Designing a minibinder for a bacterial purine NTP pyrophosphatase

Our target is a bacterial non-canonical purine NTP pyrophosphatase of the RdgB/HAM1 family.

Target sequence: MSLHFVTGNKNKLREAEKIIGISLVSSDFNLIEIQDRDVKKIAEHKVREAWGMAHEPVFVWDQAVYMDCLNGFPGPLIKWFWEQVTLEKMCQIANYFDNHAITTETALAYFDGKEIKTFTARREGTMPQAPRGDKGWGWDAIFIPAGSAKTYAEMDEDEMLQHRTHRVTLEKLRDYLKAITL

Starting binder, our first template: GEEEEKEKKLKEIIAEQNKLKAEFIQDLQDLKAKGLSNPDWIKQLVKIVEKTDAAFLKTIIEKDAL

Modelled complex:
């Protein structure tokens, strides 16, 4: 069985292969993106587009980051937000409102040509007063997952994986795939 | 046919969403260019956020009506 993962991010690919325990076919398709407040709907649309390109079992995921002080914004717009505003300014916003509550969510959508299966996971956390750490990628330096005093960017790879929401969704996919292959 | 019309409308909505995303990015770049000397940059950011959310909500409602 050939399983496709649509990503251009080598860090995401490496983590997915480690968790699922098989090699993946990496694809960097130019997919049509929609916007929605619900990251699950975005992932489901994306996997349907990916199926149209690959015609093989395929999964994608998308992430949202919800800042409580901005009533859940940016949500799925997190990448464009931190790239324009910077991580430092995001922390300054939380400081200004004196509200550092933050949540991340991953939606992973799998499609084998019959029916889409979607797995989700959420993690609550706290924004630091300024970005901390130099590991990981993206917004990792501004997210302290519940149960830790460190940002993701302050964790080594093994510790980081313990707290990742996409790890949870990948494990759900792995368990689902095991259940349907027998 | 009806499926071709729905697909055409969806493509138009996605194009509108891409346009709104580009406007959002431009608004943030314009705000950033004003620098830290802008005394109300957080208030201006909140206005940009509110405008963007309202505009995307409209496209989400249109999409869900398909």
């Amino acid at each position: 069985m050939s399983l496709h993962f649509v990503t251009g991010n080598k860090n995401k690919l490496r983590e997915a292969e480690k968790i699922i325990g098989i090699s993946l076919v990496s694809s960097d398709f130019n997919l049509i993106e929609i916007q929605d407040r619900d990251v699950k709907k975005i992932a489901e649309h994306k996997v349907r587009e990916a199926w149209g390109m690959a015609h093989e079992p395929v999964f994608v995921w998308d992430q949202a980051v919800y800042m409580d002080c901005l009533n859940g914004f940016p949500g799925p717009l997190i990448k464009w937000f931190w790239e324009q505003v910077t991580l430092e300014k995001m922390c300054q916003i939380a400081n200004y409102f004196d509200n550092h509550a933050i949540t991340t969510e991953t939606a992973l959508a799998y499609f084998d040509g019959k029916e889409i299966k979607t797995f989700t996971a959420r993690r609550e956390g706290t924004m630091p007063q300024a970005p901390r750490g130099d590991k990981g990628w993206g917004w990792d330096a501004i997210f302290i997952p519940a149960g830790s005093a460190k940002t993701y960017a302050e964790m080594d790879e093994d510790e980081m994986l313990q707290h990742r929401t996409h790890r949870v969704t990948l494990e759900k996919l792995r368990d689902y795939l095991k259940a349907i292959t027998l | 046919g009806e499926e071709e019309e729905k697909e055409k409308k969806l493509k138009e909505i996605i194009a509108e969403q891409n346009k709104l995303k580009a406007e959002f990015i431009q608004d943030l770049q314009d705000l950033k260019a004003k620098g830290l000397s802008n005394p109300d940059w957080i208030k201006q950011l909140v206005k940009i956020v509110e405008k963007t959310d309202a505009a995307f909500l409209k496209t989400i409602i249109e999409k869900d009506a398909l």

Every structure and every change in binding here comes from computation, and none has been measured.

1. We begin with Q17->N in the binder's first helix, where Q17 lies against the target's Q35 and hydrogen bonds to its backbone. With this substitution, predicted affinity falls sharply. No reliable complex emerges. Asparagine keeps the amide but is a carbon shorter, so it probably cannot reach that backbone.

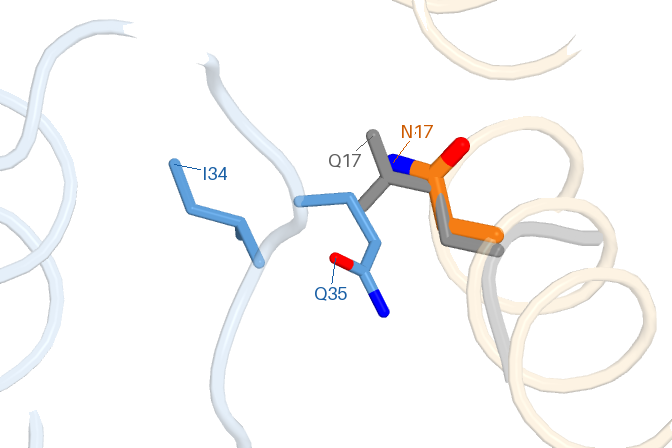
Q17->N near target I34 and Q35, with the old side chain in gray, the new one in orange and target residues in blue. Dashes in these pictures mark polar contacts in a single prediction; the text goes by what most predictions agree on, which may be fewer bonds.

2. Next comes F56->Q in the second helix, where the ring rests on target Q35 and L77. This binder is predicted to be a much weaker hit than the template, and it cannot be placed with confidence. A flexible, polar glutamine is likely a poor substitute for a broad nonpolar face against leucine.

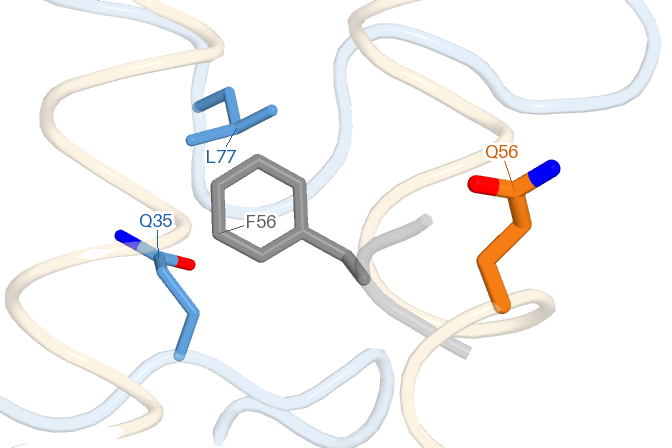
F56->Q beside target Q35 and L77, overlaid on the template's pose.

3. L36, in the loop between the binder's helices, touches target K89. Given L36->H, we would expect greatly diminished binding. The binding mode becomes uncertain. Leucine may suit the hydrocarbon stem of the lysine better than a polar ring does, or it may help shape the binder's own turn.

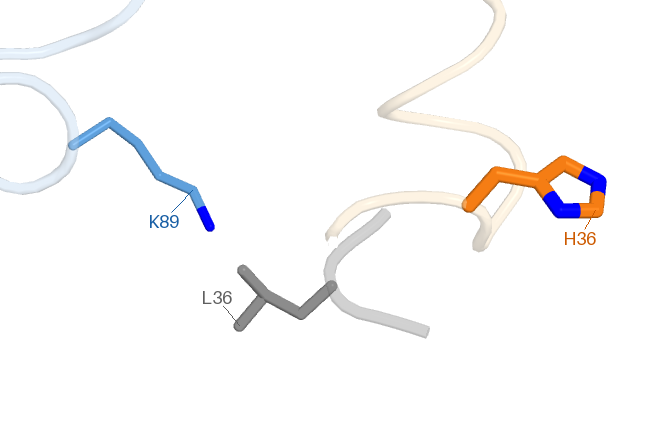
L36->H beside target K89, overlaid on the template's pose.

4. Now we try K63->F near the end of the second helix, where the lysine contacts target I34 and forms a salt bridge with D36. The substitution boosts predicted affinity, and this design becomes the template. F63 keeps I34 and reaches the target's H45, while binder I25 loses touch with W80. Covering I34 with a ring is apparently worth more than the salt bridge, perhaps because water competes for charges at the edge of an interface.

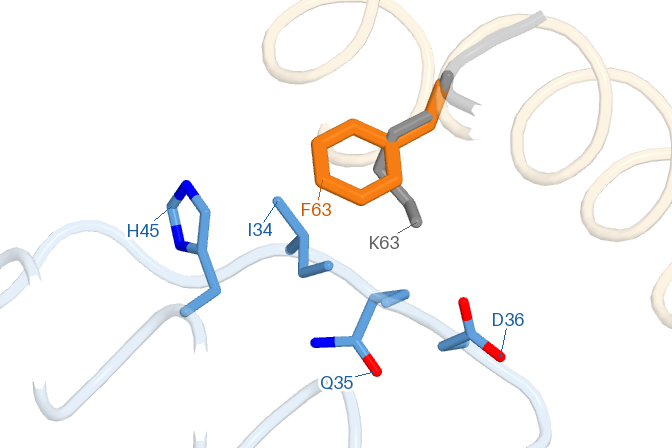
K63->F with target I34, Q35, D36 and H45.

5. We make L45->K and L57->G together in the second helix. L45 sits against target F81 and I93, and L57 against R37. The variant is modelled as a badly compromised binder, with no trustworthy placement. Lysine brings a charge to a hydrophobic patch, while glycine removes a side chain and tends to loosen helices. Either could be responsible.

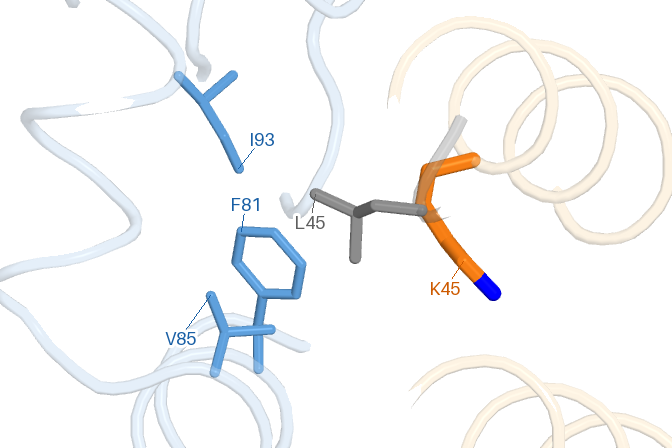
L45->K with target F81, V85 and I93.

6. We return to the glutamine that bonds to the backbone of target Q35, this time with Q17->E. The computed result is tighter binding, so we carry E17 forward. It retains the hydrogen bond and the contact with Q35, and also touches I34. Glutamate matches glutamine in length, which supports the idea that asparagine is simply too short. The added contact may account for the gain.

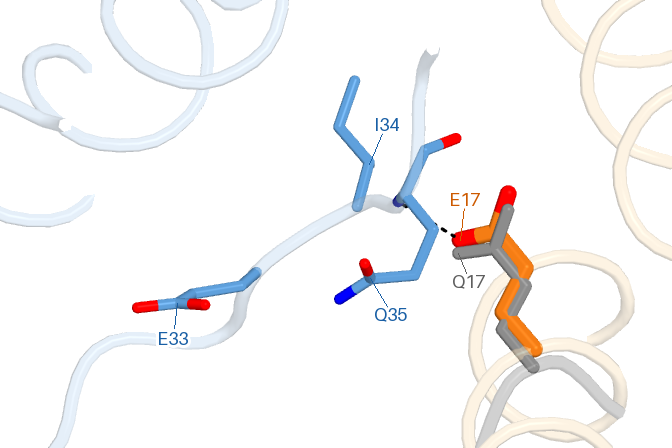
Q17->E with target E33, I34 and Q35.

7. I42, early in the second helix, nestles against I93 and Y96 on a helix of the target. With I42->K, predicted affinity drops steeply. We get no dependable structure of the complex. The likely cost is placing a charged group among nonpolar and aromatic side chains, with little to compensate for the water it sheds.

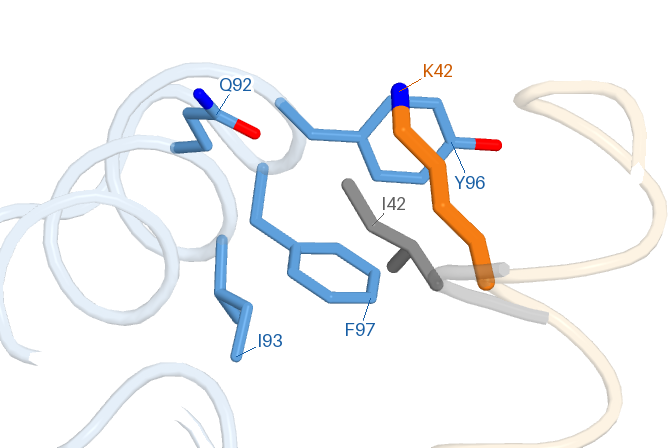
I42->K near target Q92, I93, Y96 and F97, overlaid on the template's pose.

8. Next door we try K43->I, at a lysine that only grazes target Y96. This binder is a comparable hit to the template in the prediction, and we keep K43. Isoleucine is just as peripheral to Y96. Added hydrophobicity seems to earn little when the side chain hardly meets the target.

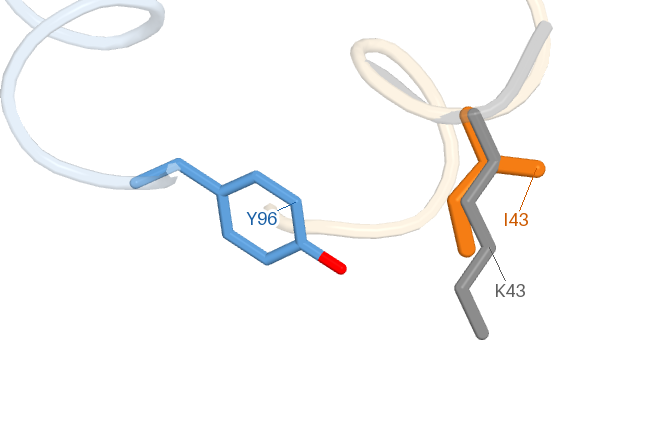
K43->I with target Y96.

9. Here we pair V49->Y with F56->N, both in the second helix. V49 contacts target F73, and F56 contacts Q35 and L77. Given these substitutions, the expected binding is severely diminished. The binder finds no convincing position. Losing the ring at 56 could be enough, as design 2 suggests, so we cannot judge the tyrosine separately.

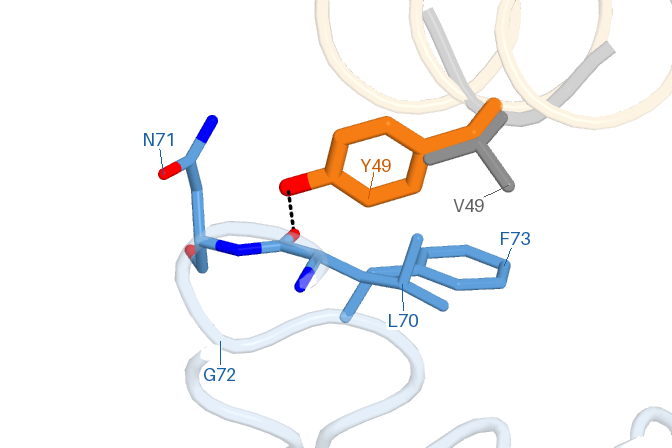
V49->Y with target L70, N71, G72 and F73.

10. Back in the first helix, we make L28->Y, where leucine leans on target Q84 and V85. The substitution leaves predicted affinity about the same, and the template keeps L28. Tyrosine holds those contacts and adds a hydrogen bond to the backbone of V85. There seems to be room for a ring, but the new bond may only repay the cost of taking its partners out of water.

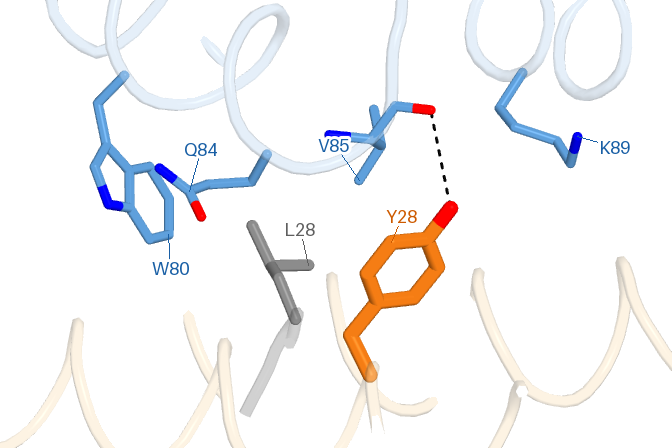
L28->Y with target W80, Q84, V85 and K89.

11. We now combine E17->Q and K32->M in the first helix. E17 touches target I34 and Q35 and bonds to the latter's backbone, while K32 just brushes Q84. The variant behaves computationally as an improved binder and becomes the template. Q17 keeps the hydrogen bond but gives up I34, and M32 settles against target K89. Notice that this sequence differs from design 4 only at position 32, and it outranks design 6, which already outranks design 4. That points to methionine, which can plausibly lie along the stem of K89 without bringing a second positive charge near it.

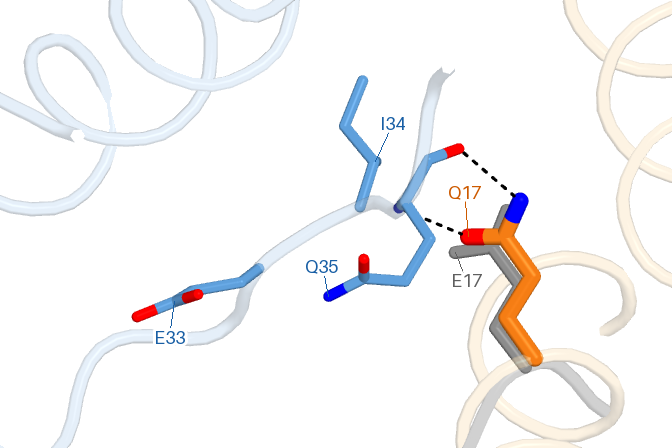
E17->Q with target E33, I34 and Q35.

12. Our next substitution is W41->F, at the start of the second helix, where tryptophan spans target K89, Q92 and I93. The calculation gives much weaker binding. Of those partners, phenylalanine retains only K89. Elsewhere, binder M32 gains V85 and F63 gains H45, but V46 parts from F97 and T52 from F73. Being aromatic is apparently not enough here: the larger indole covers more of the target's helix and may help seat the whole binder.

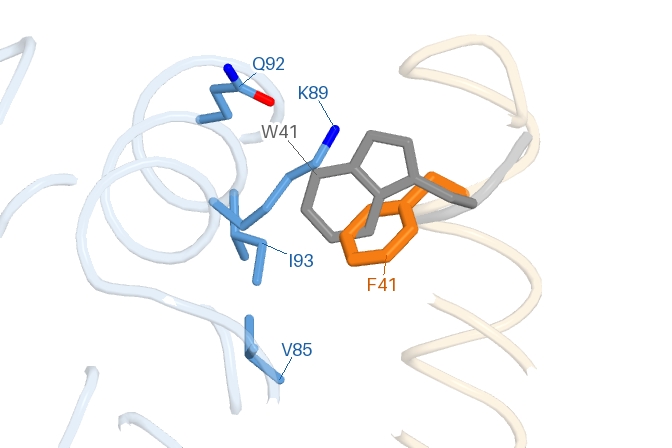
W41->F with target V85, K89, Q92 and I93.

13. We revisit the valine that meets target F73, making V49->W alone. With it, predicted affinity falls. Tryptophan reaches L70 and N71 as well as F73, and binder L45 picks up V85. However, the binder's F24, V46 and T52 lose F81, F97 and F73, respectively. The bulky ring probably wedges the surfaces apart, gaining local contact at its neighbors' expense.

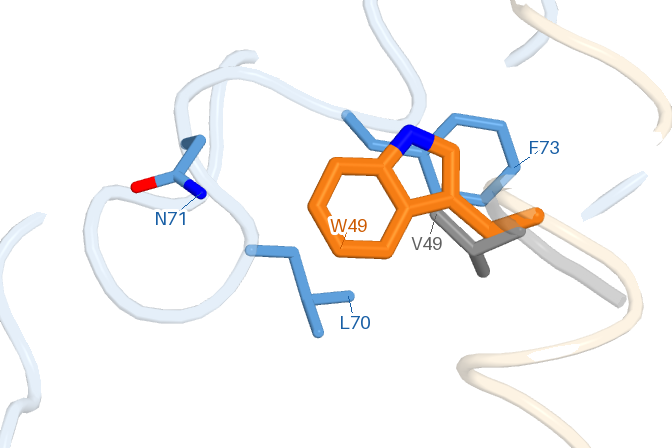
V49->W with target L70, N71 and F73.

14. We take L28->M and L45->R together, one in each helix. L28 now contacts target F81, Q84 and V85, and L45 contacts F81 and I93. This binder is a far weaker predicted hit than the template, with no well-defined pose. Arginine is the natural suspect, since it puts a charge on a hydrophobic patch and position 28 tolerates tyrosine. As in design 5, though, the charge is not tested alone.

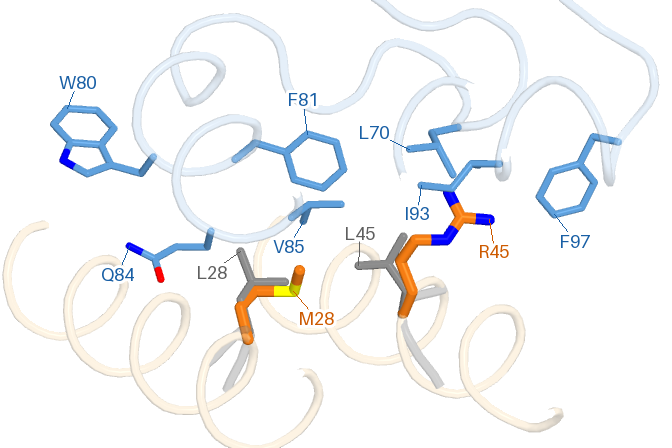
L28->M and L45->R near target L70, W80, F81, Q84, V85, I93 and F97, overlaid on the template's pose.

15. We address that same leucine, against target F81 and I93, with L45->V. Given valine, we would expect essentially unaltered binding, and we keep L45. V45 holds F81 but not I93, and the binder's L28, I42 and T52 lose F81, F97 and F73, respectively. The contacts do not explain why this costs so little. Nonpolar character may matter more here than exact size.

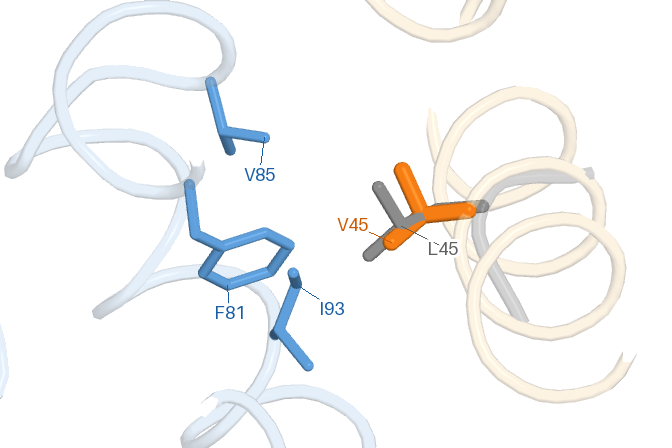
L45->V with target F81, V85 and I93.

The best overall is design 11, which differs from the start by K32->M and K63->F. It has a confidently modelled interface and is predicted to bind far better than the starting binder.

Final sequence: GEEEEKEKKLKEIIAEQNKLKAEFIQDLQDLMAKGLSNPDWIKQLVKIVEKTDAAFLKTIIEFDAL

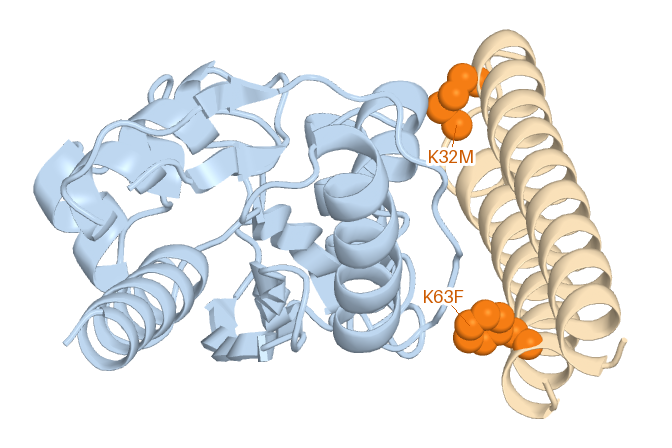
The final complex, with the target in pale blue, the binder in pale orange and the side chains that differ from the start as orange spheres.

So what does this target want? The predictions favor nonpolar side chains against its helical surface around F81, V85, I93, Y96 and F97. That means a full-sized tryptophan at binder position 41, isoleucine at 42, leucine or valine at 45, and leucine or tyrosine at 28. Beside target K89, they favor methionine at 32 and leucine at 36.

Along the target's loops, they favor a compact valine at 49 against F73, and phenylalanines at 56 against Q35 and L77 and at 63 against I34. Position 17 needs the reach of glutamine or glutamate to bond to the backbone of Q35. Binder I14, F24, I25 and Q29 also line the modelled interface, but remain untested.

The predictions argue against shortening 17, shrinking 41, crowding 49, making 36 or 56 polar, and putting a positive charge at 42 or, less certainly, 45. They favor hydrophobic additions at the rim where these actually reach the target, and a new contact or hydrogen bond is no guarantee of tighter predicted binding.